Mutating an antibody Fv against a BspA family leucine-rich repeat surface protein

The surface that the antibody covered on its target, a BspA family leucine-rich repeat surface protein, consisted mostly of loops, with a little helix. It offered exposed backbone for hydrogen bonding, hydrophobic side chains for packing and several charged residues. All structures and binding effects described here were computed, and none was tested by experiment.

Target sequence: MKQIIVENKQHLLELLKDENLDLLSLDISKLDDLSEVFKGSKRKNFSGIGTWDTSNVKNMREMFAYAEHFNENIND

Starting Fv, numbered sequentially along each chain rather than by an antibody scheme: VH: EVQLVESGGGLIQPGGSLRLSCVVSGFIVSEWWMSWIRQAPGKGLEWVSVIAGKGLTLYADSVKGRFTISRDSSQNTLYLQMNSLRAEDTAVYYCARYVGIFDAWGQGTLVTVSS VL: DIQMTQSPSPLSASVGDRVTITCQASQDIYGALNWYQQKPGKAPKLLIHDASRLQAGVPSRFSGSGSGTDFTFTISSLQPEDIATYYCQQYYQFPLTFGGGTKVEIK

Co-folded model of the target and the binder:
Amino acid sequence: MKQIIVENKQHLLELLKDENLDLLSLDISKLDDLSEVFKGSKRKNFSGIGTWDTSNVKNMREMFAYAEHFNENIND
Amino acid sequence: EVQLVESGGGLIQPGGSLRLSCVVSGFIVSEWWMSWIRQAPGKGLEWVSVIAGKGLTLYADSVKGRFTISRDSSQNTLYLQMNSLRAEDTAVYYCARYVGIFDAWGQGTLVTVSS
Amino acid sequence: DIQMTQSPSPLSASVGDRVTITCQASQDIYGALNWYQQKPGKAPKLLIHDASRLQAGVPSRFSGSGSGTDFTFTISSLQPEDIATYYCQQYYQFPLTFGGGTKVEIK
Repeated sequence: MKQIIVENKQHLLELLKDENLDLLSLDISKLDDLSEVFKGSKRKNFSGIGTWDTSNVKNMREMFAYAEHFNENIND
Repeated sequence: EVQLVESGGGLIQPGGSLRLSCVVSGFIVSEWWMSWIRQAPGKGLEWVSVIAGKGLTLYADSVKGRFTISRDSSQNTLYLQMNSLRAEDTAVYYCARYVGIFDAWGQGTLVTVSS
Repeated sequence: DIQMTQSPSPLSASVGDRVTITCQASQDIYGALNWYQQKPGKAPKLLIHDASRLQAGVPSRFSGSGSGTDFTFTISSLQPEDIATYYCQQYYQFPLTFGGGTKVEIK
């Protein structure tokens, strides 16, 4: 499940350039700053962020700023 | 289809305890950040709590120390344990999924705290 | 904590009117502002995120603008089904906070 150990915020930002990367695969337990990590994201589905070990996180400002929020799970 | 269904509301005396449940379908509750929002009768919306991944839960100051948010993946259910209830906790309680927006909401469950 | 001040509340208007609601943040939140619609007895529904981005399926008569501390929500031509309470909500940082709401009524 957790296959990629994320070493720091810059490493996370590089990985997230792949907007199809399975968020379940990321071990972010070393990080204390998630601010803006999805800023401007075109990612269709944020499933998996609930599994991230966020015990050390102190900053989440604008984590999802200007994310596109596609019509996932909407029956229209 | 995404659905969230709250239950467990009711009438309780001040100082009492209630546990609210939010049964989720259409997604796995443990894979998303989940939140409770409340609305006192005739009043506005107030954010109550979020479970933001593993190991991070946050609370509004008005409920901190009294309320606990949790989830059970095997039941696909979000919970709000409410202790030391006060009259000002009277509200409809909504569960919602959070991703910078509250993109899915339940219908709400009413909690009335009155002597 | 970031306080959100909404005005007017309440608001009475006629069908076809242009309706404008404002929301002021107590500090710079850049564009981190959402607008929700809530009809009586229902859960809120997201209309606009990030100040001006219309959620899919939301009619184009709804719009939003602003940045920093001052934000505006507009219904270009009020329809009977738009009778609701409208809330702004900042997500710049926790705790997440809502404006007090603007109840829109038909004259």

At the start, CDR-H1 and CDR-H2 lay along the target from F46 to M63, while CDR-H3 reached target F46, F64 and H69. The light chain mainly covered the target stretch from M60 to Y66. Each step was made on the template, meaning the best design so far, and compared with it.

Step 1 combined heavy-chain L58F in CDR-H2 with light-chain F94I in CDR-L3. The leucine had only grazed target M60, whereas the phenylalanine had packed against it. Predicted affinity was far lower, and the template was retained. The variant could not be placed reliably on the target. Disturbed packing around M60 was a plausible cause, but neither mutation could be blamed individually.

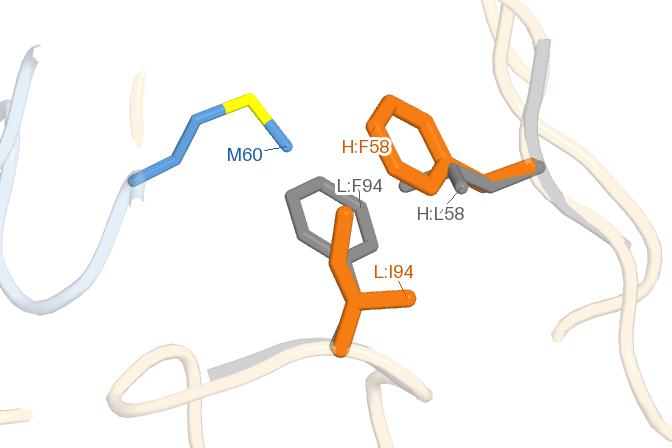
Heavy-chain L58F and light-chain F94I near target M60, overlaid on the template's pose, with old side chains gray, new ones orange and target residues blue. Dashes in these pictures mark polar contacts in a single prediction; some don't hold up in repeat predictions, and the text doesn't count them.

Step 2 made light-chain Q93E in CDR-L3, where the glutamine had hydrogen-bonded to target R61. The modelled interaction got stronger, and this variant became the template. The glutamate formed a salt bridge with R61, and heavy-chain W32 gained a hydrogen bond to target S47. Glutamate is nearly the same shape as glutamine, so the benefit probably came from setting a negative charge opposite the arginine.

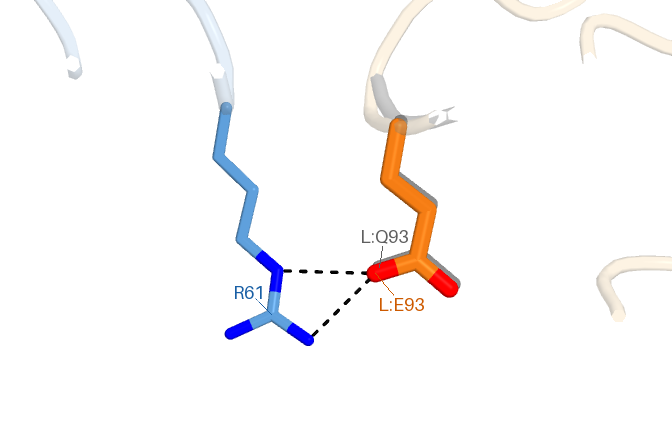
Light-chain Q93E beside target R61.

In step 3, heavy-chain V99I enlarged a CDR-H3 residue that had rested against target F46, F64 and H69. Predicted affinity was essentially unchanged, and valine stayed. Isoleucine touched the same residues, suggesting that this aromatic patch had room for an extra carbon but little use for it.

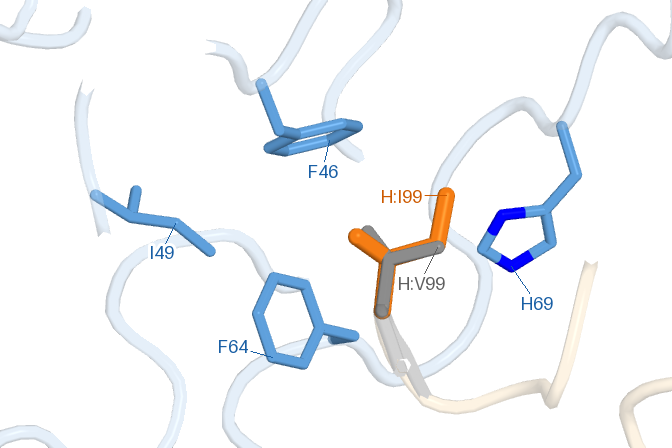
Heavy-chain V99I among target F46, I49, F64 and H69.

Step 4 introduced heavy-chain G53L in CDR-H2. The glycine had made faint contact with target I49, G50, W52 and T54. The modelled interface deteriorated sharply, and the mutation was dropped. No dependable pose emerged. The residues flanking this glycine had hydrogen-bonded to the target through their backbones, a close approach that probably left little space for leucine.

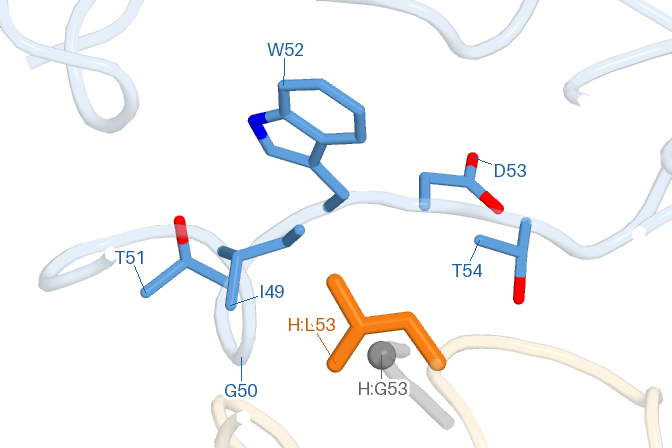
Heavy-chain G53L with the target stretch from I49 to T54.

Step 5 tested heavy-chain W33F in CDR-H1. The tryptophan had hydrogen-bonded to the backbone of target I49 and packed against I49, M60, M63 and F64. Predicted affinity was higher, so the mutation joined the template. Phenylalanine gave up the hydrogen bond and the M60 contact, kept the other packing and added target G50. Heavy-chain A52 now met M60, heavy-chain E31 lay against target G48, and the backbone of heavy-chain L56 hydrogen-bonded to target T54. The smaller ring may have let the surrounding loops settle closer.

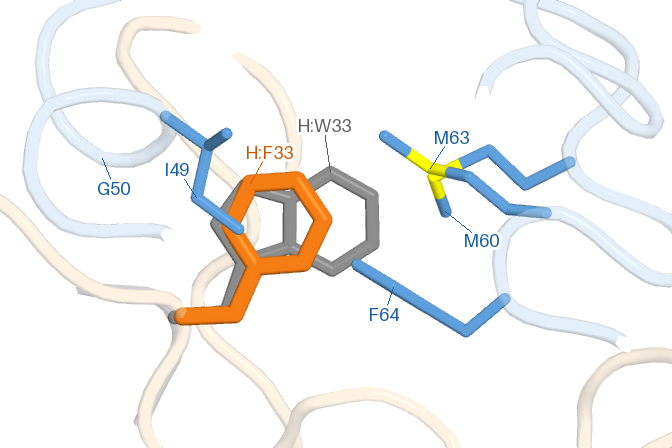
Heavy-chain W33F with target I49, G50, M60, M63 and F64.

Step 6 repeated heavy-chain V99I on the updated template, in which valine had contacted target F46 and F64. The modelled interaction held about level, and the mutation was not kept. Isoleucine also reached target H69, and light-chain E93 packed against target R61, but these added contacts brought no evident benefit.

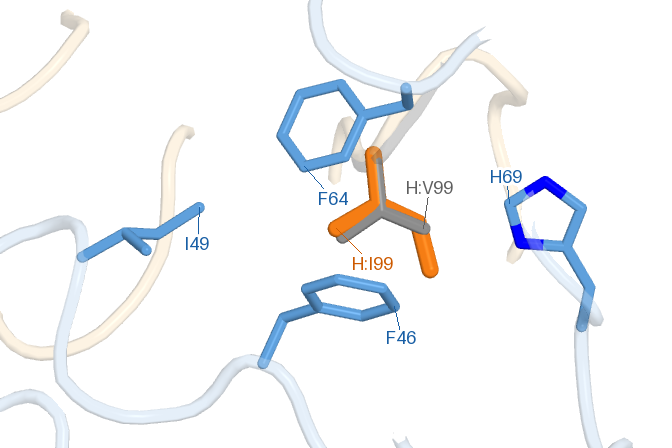
Heavy-chain V99I near target F46, I49, F64 and H69.

Step 7 paired heavy-chain A52Q in CDR-H2 with light-chain A56M in CDR-L2. The heavy-chain alanine had touched target M60 and hydrogen-bonded through its backbone to target T54; the light-chain alanine had made no consistent contact. The modelled interaction got much weaker, and both mutations were discarded. The variant's position on the target was uncertain. Crowding by the longer, polar glutamine seemed the likelier cause, although the mutations were not tested separately.

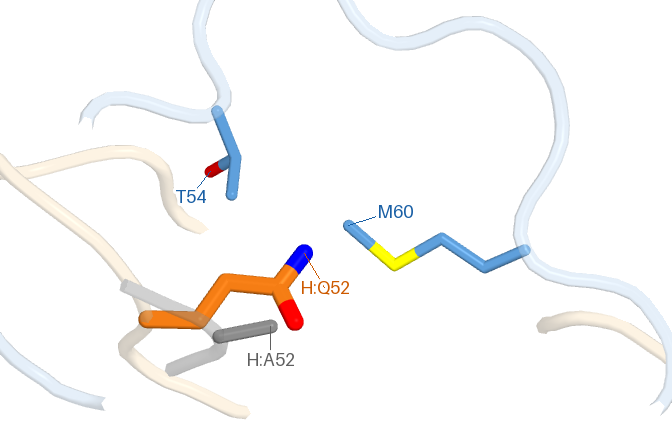
Heavy-chain A52Q with target T54 and M60.

In step 8, light-chain Y30W replaced a CDR-L1 tyrosine that had brushed target E62. Predicted affinity hardly moved, leaving the template as it was. Tryptophan made similarly marginal contact with E62, so a larger ring appeared to offer little beside this acidic residue.

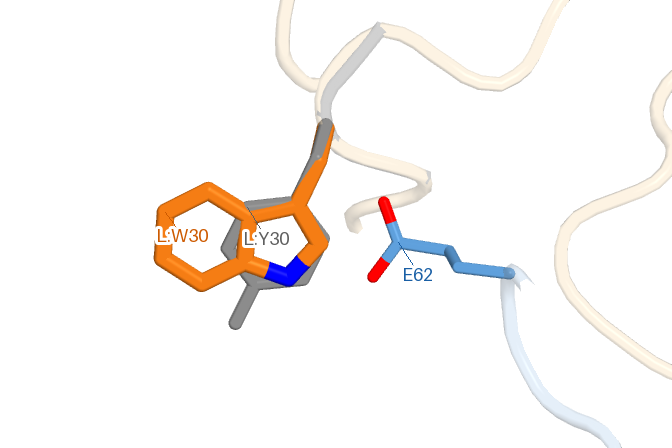
Light-chain Y30W beside target E62.

Step 9 brought together heavy-chain I101V in CDR-H3 and light-chain A32S in CDR-L1. The isoleucine had leaned on target H69, while the alanine had lacked a steady partner. The modelled interface neither improved nor deteriorated appreciably, and neither mutation was adopted. Valine still met H69, serine skimmed target E62, and light-chain Y92 lost its backbone hydrogen bond to E62. These changes were presumably minor or offset one another.

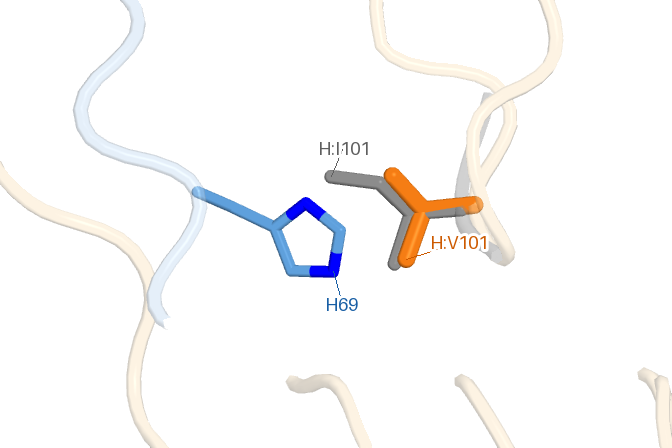
Heavy-chain I101V beside target H69.

Step 10 made heavy-chain F33V, replacing the ring that had sat against target I49, G50, M63 and F64. Predicted affinity was much lower, and phenylalanine remained. Of those partners, valine kept only I49. Heavy-chain E31 also lost its packing with target G48, and heavy-chain K54 its backbone hydrogen bond to target S55. New packing of heavy-chain Y98 on target F64 and light-chain E93 on target R61 did not compensate. Valine was probably too short to fill a hydrophobic site that either aromatic residue could span.

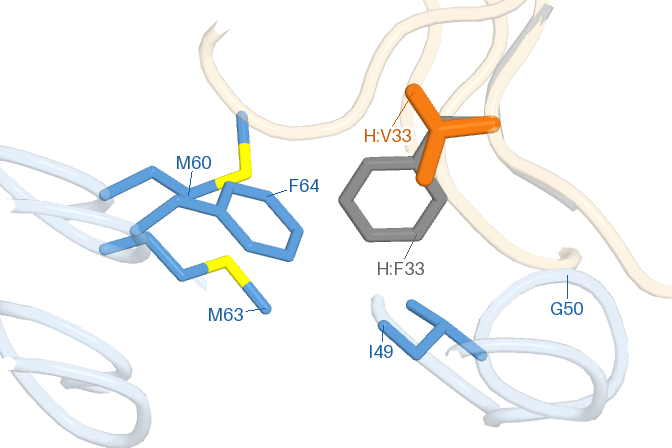
Heavy-chain F33V with target I49, G50, M60, M63 and F64.

Step 11 tried light-chain Y30M, again at the tyrosine that had lightly touched target E62. The modelled interaction was about as strong as before, and the template stood. Methionine packed more fully against E62, but nonpolar contact with a charged side chain was apparently worth little.

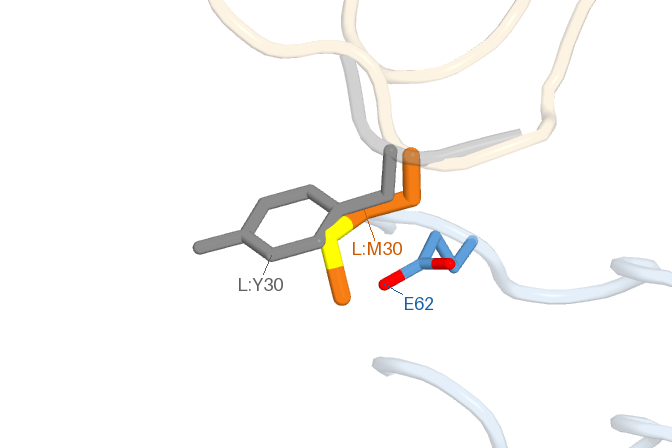
Light-chain Y30M beside target E62.

In step 12, heavy-chain G100M added a side chain where a CDR-H3 glycine had just reached target F64. The modelled interface deteriorated severely, and glycine was retained. Without a trustworthy pose, new contacts could not be assigned. Methionine may have crowded the aromatic patch, or the loop may have needed a backbone conformation that glycine adopts more easily.

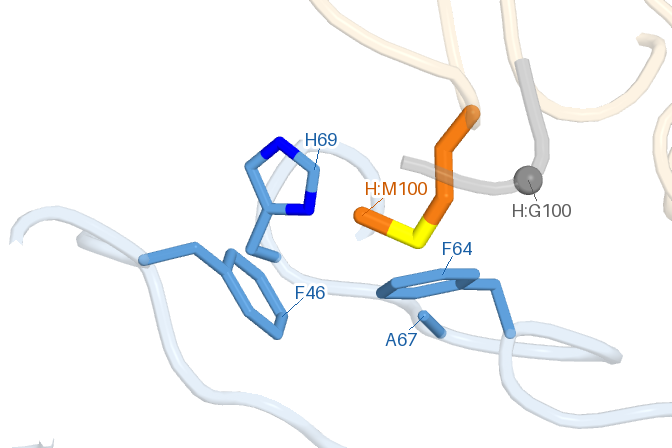
Heavy-chain G100M among target F46, F64, A67 and H69.

Step 13 combined light-chain Y30R with light-chain Y91H in CDR-L3. The first tyrosine had grazed target E62, and the second had rested on target A65. The modelled interface improved, and both mutations entered the template. Arginine packed against E62 and formed salt bridges with target E36 and E62, though it also approached the positive charge of target K39. Histidine kept the A65 contact. Elsewhere, heavy-chain V2 gained packing with target I74, and heavy-chain Y98 with target F64. Charge pairing would explain why this step helped when tryptophan and methionine at light-chain position 30 had not, but the histidine's contribution could not be separated out.

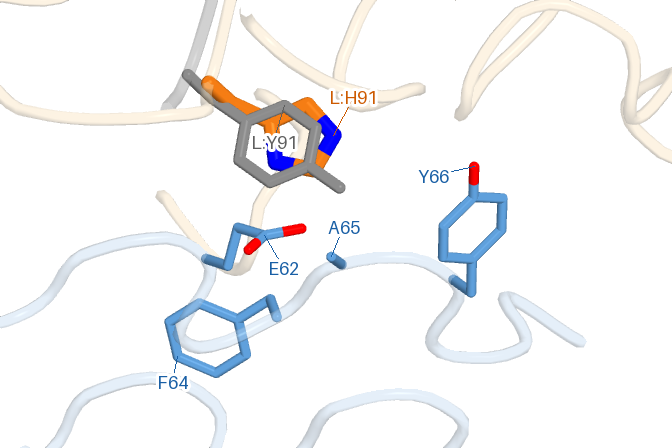
Light-chain Y91H with target E62, F64, A65 and Y66.

Step 14 introduced heavy-chain I101T at the isoleucine lying against target H69. Predicted affinity stayed roughly the same, and the mutation was set aside. Threonine preserved the contact, as valine had, suggesting that the position accepted a smaller branched side chain, even a polar one.

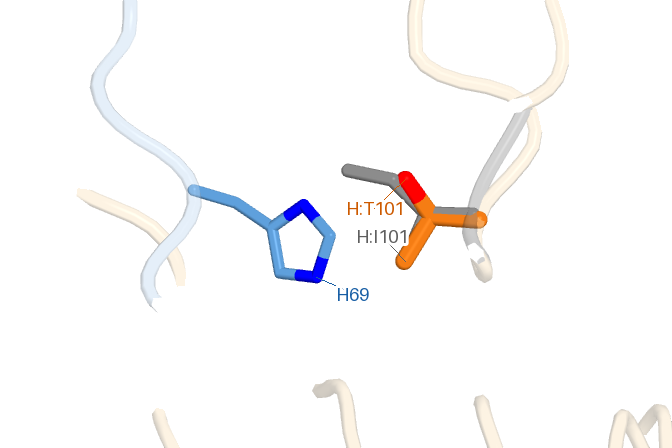
Heavy-chain I101T beside target H69.

Step 15 applied heavy-chain G53L to the current template, whose glycine still skirted target I49, G50, W52 and T54. The modelled interaction again got far weaker, so glycine stayed. This time contacts could be read: leucine packed against target T51 and made a backbone hydrogen bond with target G50. However, heavy-chain K54 lost its packing on T51, heavy-chain S30 its backbone hydrogen bond to T51, and heavy-chain W32 its hydrogen bond to target S47. Leucine seemed to make room for itself at its neighbours' expense.

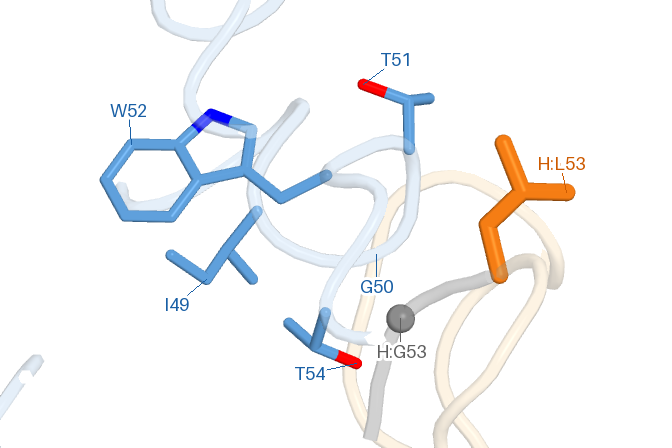
Heavy-chain G53L with target I49, G50, T51, W52 and T54.

Step 16 paired heavy-chain R97K in CDR-H3 with light-chain Y92L in CDR-L3. The arginine had scarcely contacted target I74; the tyrosine had packed against target R61 and E62 and shared a backbone hydrogen bond with E62. There was little change in predicted affinity, and the template was kept. Lysine had no steady contact, while leucine reproduced the tyrosine's interactions, suggesting that the ring was dispensable. Light-chain R30 came near the like charge of R61, and heavy-chain W32 lost its hydrogen bond to target S47, without an evident net cost.

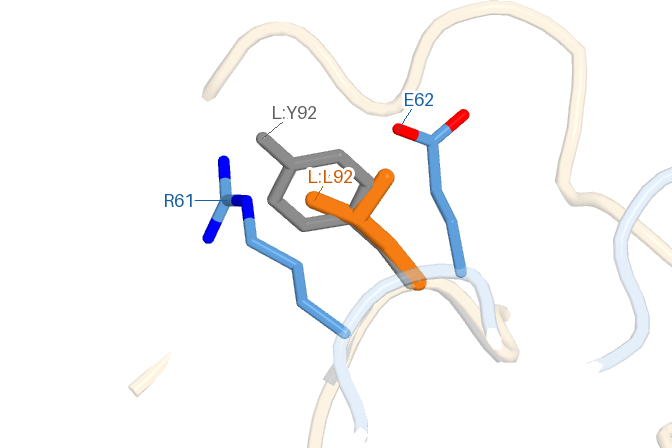
Light-chain Y92L with target R61 and E62.

The best design was the template from step 13, carrying heavy-chain W33F and light-chain Y30R, Y91H and Q93E. Its predicted affinity was far higher than that of the starting Fv, and its interface was modelled with confidence.

Final sequence: VH: EVQLVESGGGLIQPGGSLRLSCVVSGFIVSEWFMSWIRQAPGKGLEWVSVIAGKGLTLYADSVKGRFTISRDSSQNTLYLQMNSLRAEDTAVYYCARYVGIFDAWGQGTLVTVSS VL: DIQMTQSPSPLSASVGDRVTITCQASQDIRGALNWYQQKPGKAPKLLIHDASRLQAGVPSRFSGSGSGTDFTFTISSLQPEDIATYYCQQHYEFPLTFGGGTKVEIK

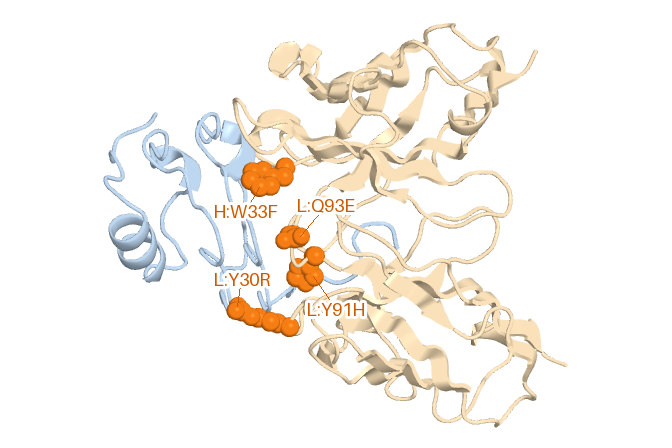
The whole final complex, with the target pale blue, the antibody pale orange and the side chains that differ from the start as orange spheres.

Overall, the predictions favored a close heavy-chain fit along the target backbone, carried by hydrogen bonds from heavy-chain E31, A52, K54 and L56. At heavy-chain position 33, facing target I49, M63 and F64, they preferred phenylalanine to tryptophan and strongly disfavored valine. Modest branched side chains sufficed at heavy-chain position 99, against target F46 and F64, and at position 101, against target H69.

On the light chain, the predictions favored complementary charges: glutamate at position 93 opposite target R61, and arginine at position 30 opposite target E36 and E62, the latter tested only alongside histidine at position 91. Light-chain D50 and R53 contacted target Y66 but were never varied. The changes to avoid were bulky replacements for heavy-chain G53 and G100 and, less certainly because they came in paired mutations, changes to heavy-chain A52, heavy-chain L58 or light-chain F94 around target M60.